Q: What surface does the nanobody cover on this target, a glutaredoxin family protein from Exiguobacterium?
The target sequence is MKITVYTSENCTFCKLQKEFMLEKGLNYTNVNIYESKEKFDAFKSEDGIGTPLTIVEKDNGEKVKIHGFNLLEIEKQLQLSDNN
The starting nanobody is QVQLQESGGGLVQAGGSLRLSCAVSGITISKYSFYWYRQAPGKQRELVAIIRKSGLIGYADSAKGRFTISRDNTKNTVYLQMDNLKPEDTAVYYCNADLGRRRYWGQGTQVTVSS

In silico complex, binder last:
């Protein structure tokens, strides 16, 4: 399973998501969309509109795009919580 | 046993203010992250505000500039100050704690904003 998070520097929710993912022990690739044209183009190729954008590529070949800051959806897709 | 109890909801005119409280028992709030969510009839539950245990705070776009999340560790209570309320803020508001493997939810408090 591969997780990519597209972020930007002045993005409070990107910081909140990074803290959340580190607290949960999740390995992910951070892509700052403004570090280069190549990184921005990659973001746009994933239909990026705003940050954070989370791409989950599961081992079964399933690809999920999570637009914006949505911790409940991240937990659901990654089976991190029972959601009492 | 962990319990979250919301209070402070009610009926308020547009432009008015309410302060929601989430009284927490069974855990020390400074060690955990807390969230306010809301759910209007027929809609999905949506994030309103977050305060991480680190003190980092975030707001949904619908709440920015009008709502303020805070906590009082001596009262073991998390707050949501809601100012300049609008009819679209009408919803049941839920306090939520992330304890790692399990999230705990309060029972909710109704906020109704009349025009």
């Amino acid at each position: 399973m591969k997780i990519t998070v597209y972020t930007s520097e002045n993005c409070t929710f990107c910081k909140l998501q990074k803290e959340f993912m580190l607290e949960k022990g999740l390995n992910y690739t951070n892509v700052n969309i403004y570090e280069s044209k190549e990184k921005f183009d990659a973001f746009k190729s994933e239909d990026g509109i705003g940050t954070p954008l989370t791409i989950v590529e599961k081992d079964n070949g399933e690809k999920v795009k999570i637009h914006g800051f949505n911790l409940l959806e991240i937990e659901k897709q990654l089976q991190l919580s029972d959601n009492n | 046993q962990v319990q979250l109890q919301e209070s402070g909801g009610g009926l308020v005119q547009a432009g008015g203010s309410l302060r929601l409280s989430c009284a927490v028992s069974g855990i020390t709030i400074s060690k955990y992250s807390f969230y306010w969510y809301r759910q209007a009839p027929g809609k999905q539950r949506e994030l309103v505000a977050i305060i991480r245990k680190s003190g980092l705070i975030g707001y949904a776009d619908s709440a920015k500039g009008r709502f303020t999340i805070s906590r009082d560790n001596t009262k073991n209570t998390v707050y949501l100050q809601m100012d300049n309320l609008k009819p679209e803020d009408t919803a049941v508001y839920y306090c939520n704690a992330d304890l790692g493997r399990r999230r705990y939810w309060g029972q909710g408090t109704q906020v109704t904003v009349s025009s």

A: It covers two helical stretches and nearby loops. One helix presents Leu16 and Phe20 among the charged Lys15, Glu19, Glu23 and Lys24. The other offers Leu71, Leu72 and Glu75, with Phe69 just before it and the C-terminal tail beyond. Numbering is sequential along each chain, with no antibody scheme. All structures and binding outcomes here are computational estimates, and none has been measured.

Q: Taking the start as the incumbent, the best design so far, what does the nanobody swap Asp98Ser do?

A: The predicted effect is negative. Asp98, in CDR3, forms a salt bridge with the target's Lys24, though it also lies near the like-charged Glu75. The mutant has no reliable pose, so the bridge may matter more than the repulsion in this setting.

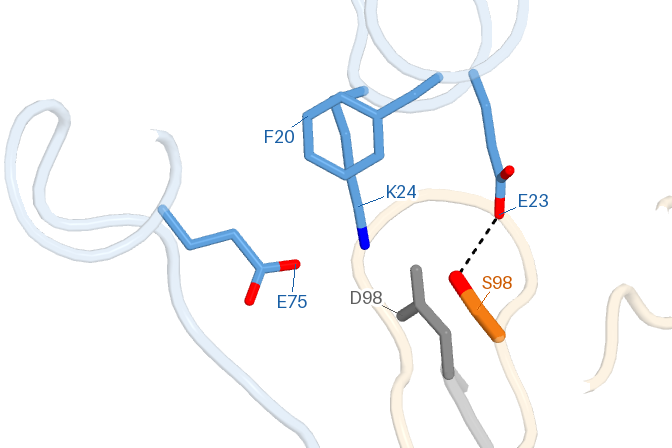
Asp98Ser near the target's Glu23, Lys24 and Glu75, with the old side chain gray, the new one orange and target residues blue. Each close-up shows one of several predicted models, with close polar atoms joined by dashes; the text counts only contacts that most of the models share.

Q: And Leu99Val, next door?

A: It has a large positive predicted effect and becomes the incumbent. Neither side chain touches the target steadily. Elsewhere, the binder's Arg101 gains hydrogen bonds to the backbone of the target's Gln79 and Leu80 and rests against Leu80, while the binder's Lys53 loses its salt bridge to Glu23. The shorter, branched valine may reshape CDR3 to suit the tail.

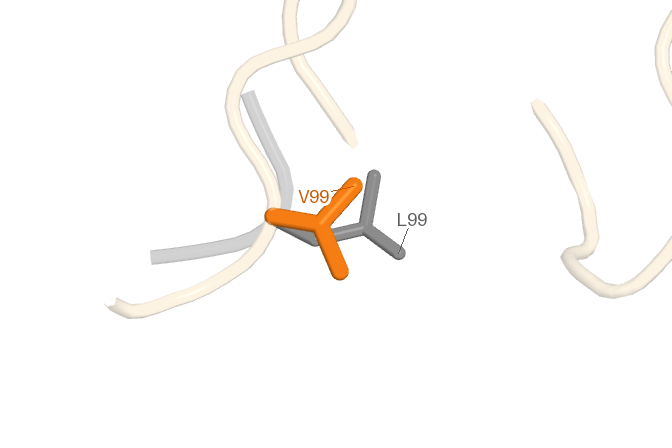
Leu99Val, with no target residue close enough to draw.

Q: How does Lys53Gly/Arg103Asn fare?

A: The predicted effect is strongly negative, with no dependable pose. Lys53 in CDR2 only grazes the target's Glu23. Arg103 in CDR3 lies against Leu72 and Glu75, pairs with Glu75's charge, and hydrogen-bonds through its backbone to Asn83. Short, neutral asparagine seems a poor substitute, but the swaps share the blame.

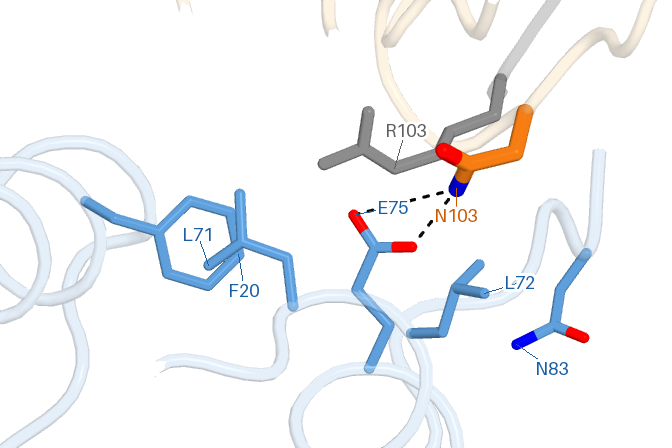
Arg103Asn near the target's Leu72, Glu75 and Asn83.

Q: What about Leu56Lys/Ile57Val in CDR2?

A: A large negative effect is predicted, and the mutant finds no convincing pose. Leu56 nestles against the target's Lys15 and Leu16, while Ile57 just brushes Thr12 and Leu16. Placing a positive charge beside Lys15 could be costly, though the valine may contribute.

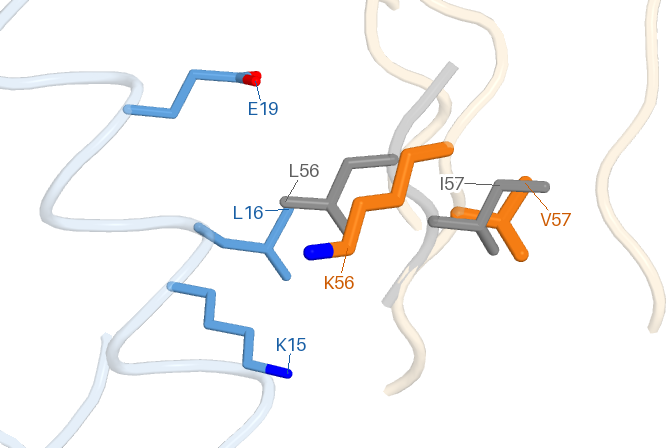
Leu56Lys/Ile57Val laid onto the earlier design's pose, near the target's Lys15, Leu16 and Glu19.

Q: And Tyr35His/Leu56Tyr?

A: The predicted effect is sharply negative. Tyr35 in CDR1 covers the target's Leu71, and histidine is smaller and more polar. Tyrosine at 56 brings a bulky ring to leucine's place against Lys15 and Leu16. Either change could explain why no trustworthy pose emerges.

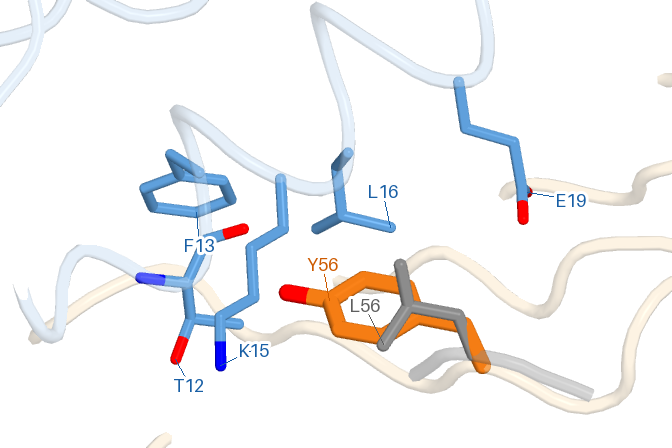
Leu56Tyr laid onto the earlier design's pose, near the target's Thr12, Lys15 and Leu16.

Q: What happens with Arg52His?

A: The predicted effect is positive, making this the incumbent. Arg52 in CDR2 lies across the target's Leu16, Glu19 and Phe20, with salt bridges to Glu19 and Glu23. Histidine stays against Leu16 and Glu19 and hydrogen-bonds to Glu23. On the binder, Lys53 regains its bridge to Glu23, Leu56 reaches Thr12, and Asp98 no longer sits near Glu23's like charge, although Ser54 loses a hydrogen bond to Glu19. The compact ring may let the loop settle better.

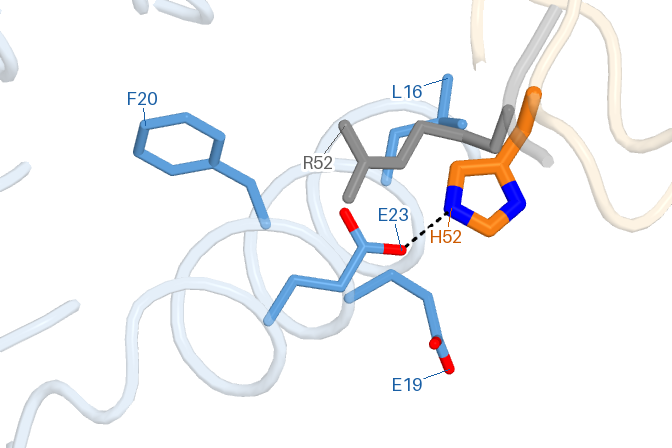
Arg52His beside the target's Leu16, Glu19, Phe20 and Glu23.

Q: What does Arg103Pro do?

A: Its predicted effect is strongly negative, leaving no reliable pose. Proline cannot replace arginine's salt bridge to the target's Glu75 or its long reach over Leu72. It also constrains the backbone where the binder hydrogen-bonds to Asn83, so both chemistry and shape may suffer.

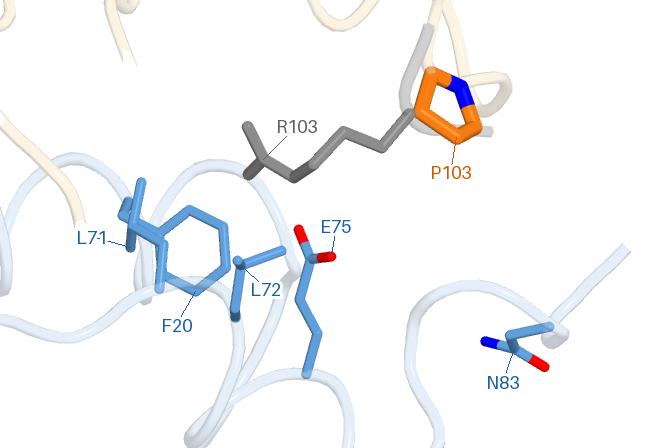
Arg103Pro near the target's Leu72, Glu75 and Asn83.

Q: How about Tyr59Trp/Arg102Lys?

A: The pair has a large negative predicted effect. Position 59 in CDR2 only skims the target's Phe13 with either ring. In CDR3, Arg102 rests against Asn83, whereas lysine merely brushes Ser81 and Asn83. Keeping the charge does not keep that contact, but such modest changes don't fully explain the drop.

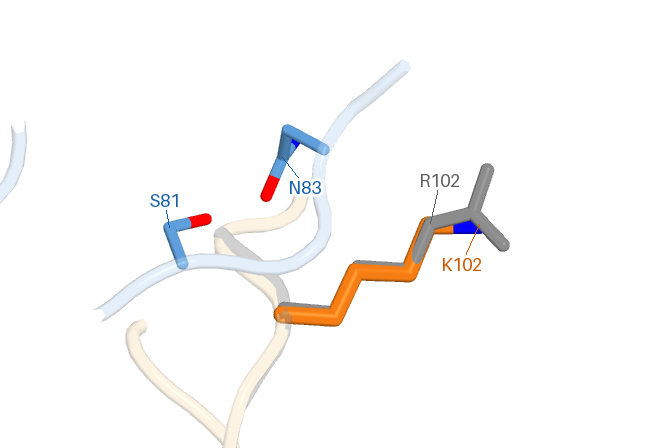
Arg102Lys near the target's Ser81 and Asn83.

Q: And Phe34Met in CDR1?

A: The predicted effect is about neutral, so the incumbent stays. Neither residue has a lasting contact with the target. The binder's Arg101 loses its hydrogen bond and packing with the target's Leu80, apparently at little cost.

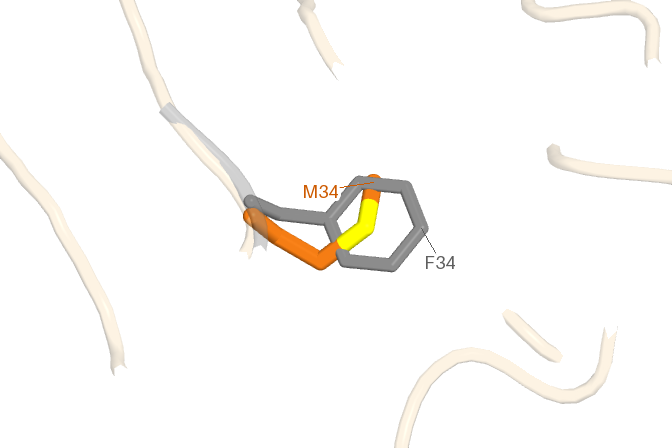
Phe34Met, with no target residue near enough to show.

Q: What comes of Ile50Thr/Asp98Thr?

A: The effect is predicted to be strongly negative. Ile50 in CDR2 spans the target's Leu16 and Phe69, but the smaller, polar threonine keeps only Leu16. Thr98 gives up the salt bridge and hardly reaches Lys24 or Glu75. The binder's Leu47 also loses Phe13, and Arg101 loses Leu80. Thinner hydrophobic coverage is a plausible cause, though neither swap is isolated.

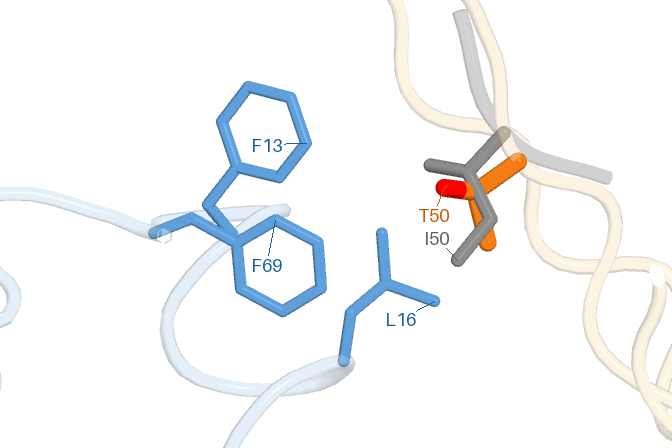
Ile50Thr near the target's Phe13, Leu16 and Phe69.

Q: And Ile29Val/Asp98Ser?

A: Here the predicted effect is positive, and the mutant becomes the incumbent. Position 29 in CDR1 has no steady target contact before or after. Ser98 trades the salt bridge with the target's Lys24 for a hydrogen bond and removes the negative charge near Glu75, while the binder's Arg101 loses its hydrogen bond to Leu80. Asp98Ser alone was unfavorable in the starting design, so its value may depend on Val29, His52 or Val99. Neither new swap can take sole credit.

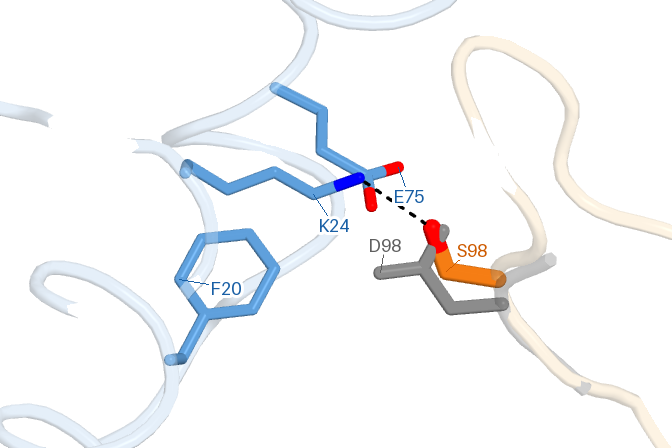
Asp98Ser near the target's Phe20, Lys24 and Glu75.

Q: What about Arg101Tyr/Arg102Tyr?

A: A large negative effect is predicted. Arg101 grips the target's tail, hydrogen-bonding to Gln79's backbone, lying against Leu80 and Asp82, and holding Asp82 by both a salt bridge and a backbone hydrogen bond. Tyr101 instead leans on Lys24 and bonds backbone to backbone with Ser81, while position 102 shifts from Asn83 to Asp82. Neutral rings seem to suit this acidic tail poorly.

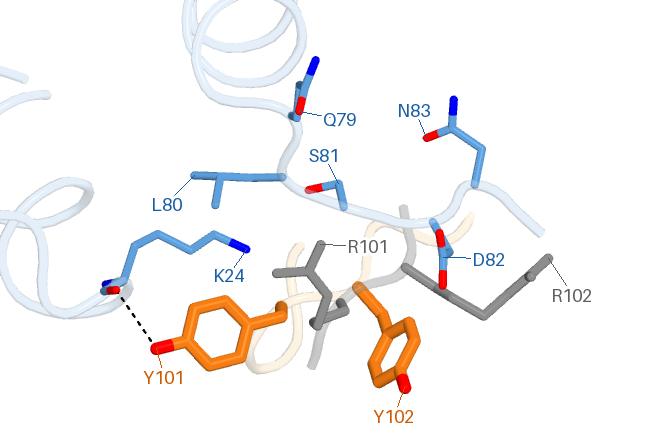
Arg101Tyr/Arg102Tyr near the target's Lys24 and the stretch from Gln79 to Asn83.

Q: How does His52Arg/Arg103Tyr compare?

A: Its predicted effect is heavily negative, with no credible pose. It undoes the favorable histidine against the target's Leu16 and Glu19 and removes the charge that pairs with Glu75. Earlier designs held a pose with Arg52, which casts suspicion on Tyr103 without isolating it.

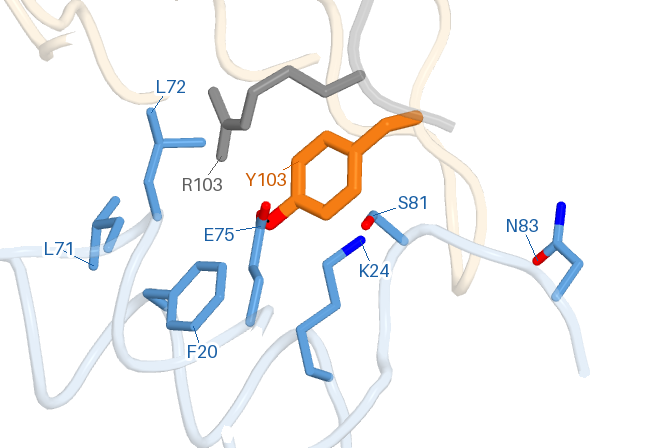
Arg103Tyr near the target's Leu72, Glu75 and Asn83.

Q: And Arg102His?

A: The prediction is essentially unchanged, and the incumbent stands. Histidine keeps the contact with the target's Asn83 and adds a hydrogen bond to it, while the binder's Arg101 loses its packing against Asp82. Position 102 appears not to need a full positive charge.

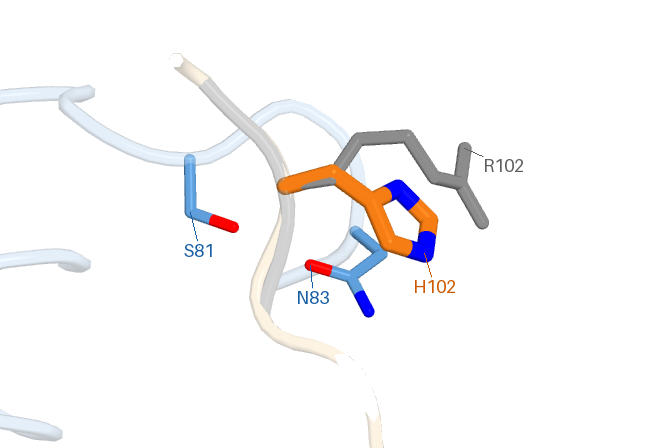
Arg102His near the target's Ser81 and Asn83.

Q: What does Leu56Trp do?

A: The predicted effect is strongly negative, and no dependable pose remains. Leucine fits against the target's Thr12, Lys15 and Leu16, where tryptophan is probably too large. Along with the lysine and tyrosine mutants, this suggests a preference for a medium-sized aliphatic side chain.

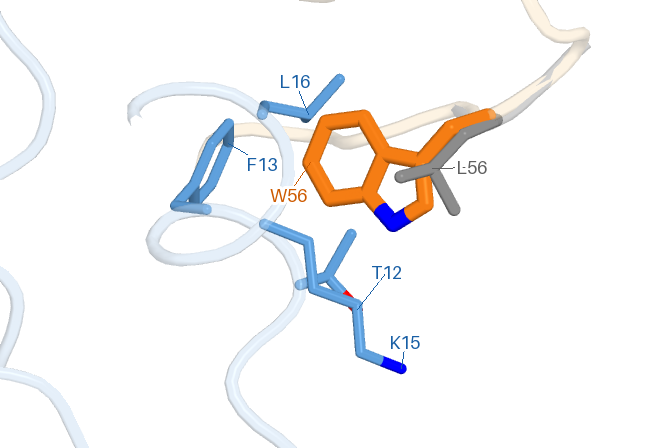
Leu56Trp laid onto the earlier design's pose, near the target's Thr12, Lys15 and Leu16.

Q: And Arg103Leu?

A: It has a large negative predicted effect, with the pose left uncertain. Leucine could in principle cover the target's Leu72, and it lacks proline's backbone restrictions, but it cannot pair with Glu75. That points to arginine's charge and reach as the important features.

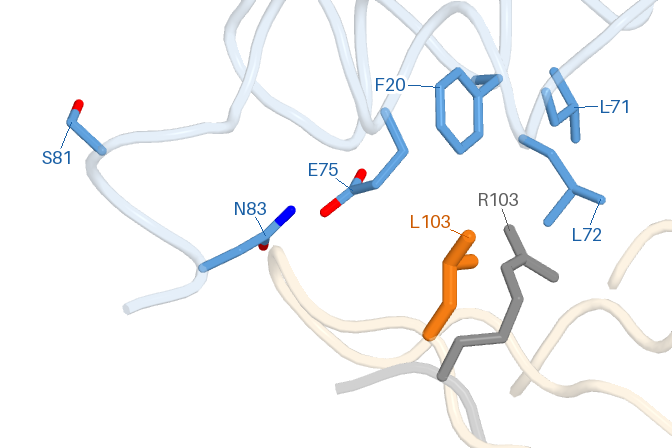
Arg103Leu near the target's Leu71, Leu72 and Glu75.

Q: What about His52Arg/Arg103Phe?

A: The predicted effect is strongly negative, again without a reliable pose. Phenylalanine offers hydrophobic surface for the target's Leu72 but no charge for Glu75. This fits the other replacements at 103, though giving up His52 against Leu16 and Glu19 may add to the cost.

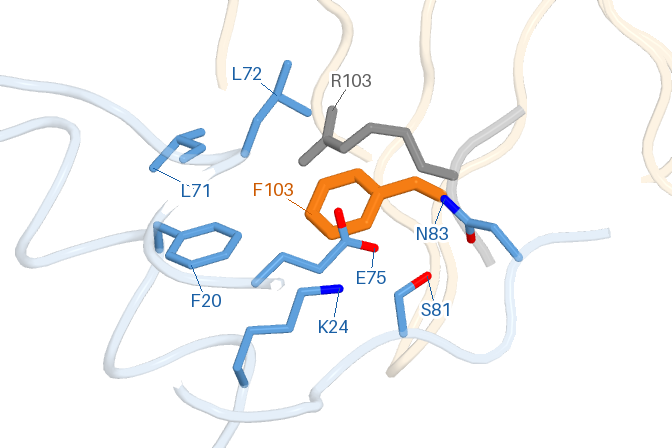
Arg103Phe near the target's Phe20, Leu72 and Glu75.

Q: And Arg101Met?

A: A large negative effect is predicted. Methionine still touches the target's Leu80 but loses the hydrogen bond to Gln79 and every link to Asp82. The binder's Arg103 also loses its backbone hydrogen bond to Asn83. A long side chain alone seems insufficient to hold the tail without arginine's charged, hydrogen-bonding tip.

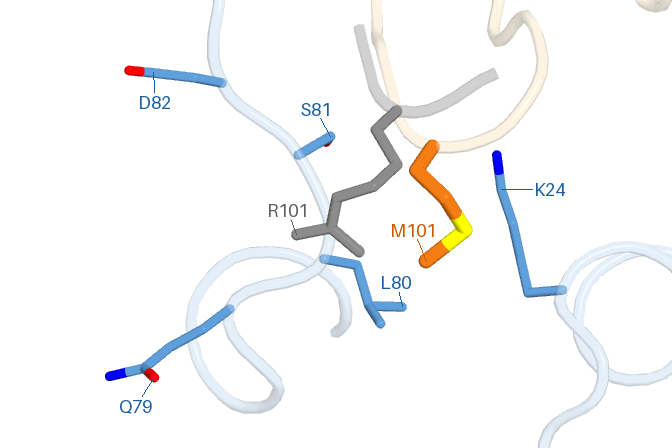
Arg101Met near the target's Gln79, Leu80 and Asp82.

Q: Which design is best overall?

A: The incumbent carrying Ile29Val/Arg52His/Asp98Ser/Leu99Val. Its predicted binding is far better than the start's, and its interface is modelled with confidence.
Its sequence is QVQLQESGGGLVQAGGSLRLSCAVSGITVSKYSFYWYRQAPGKQRELVAIIHKSGLIGYADSAKGRFTISRDNTKNTVYLQMDNLKPEDTAVYYCNASVGRRRYWGQGTQVTVSS

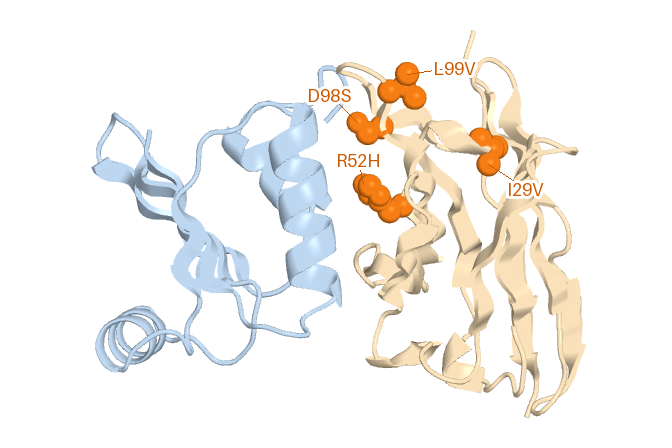
The whole final complex, with the target pale blue, the binder pale orange and side chains that differ from the start as orange spheres.

Q: So what does this target want from a binder?

A: The predictions favor a hydrophobic core bordered by well-placed charges. The binder's Leu47 and Ile50 cover the target's Phe13, Leu16 and Phe69, Tyr35 covers Leu71, and Tyr37 and Trp105 cover Leu72, though none of these is varied alone. Position 56 is best served by leucine against Thr12, Lys15 and Leu16, and position 52 by a compact histidine, with Lys53 beside it pairing with Glu23.

In CDR3, they favor arginine at 103 for Glu75 and at 101 for Asp82 and the tail's backbone, while 102 accepts arginine or histidine. Valine at 99 helps without steadily touching the target. Serine at 98, hydrogen-bonded to Lys24, is favored only alongside the other retained swaps. The predictions argue against uncharged replacements at 101 or 103 and bulky rings at 56 and, less certainly, against a positive charge at 56 or smaller, more polar residues at 35 and 50.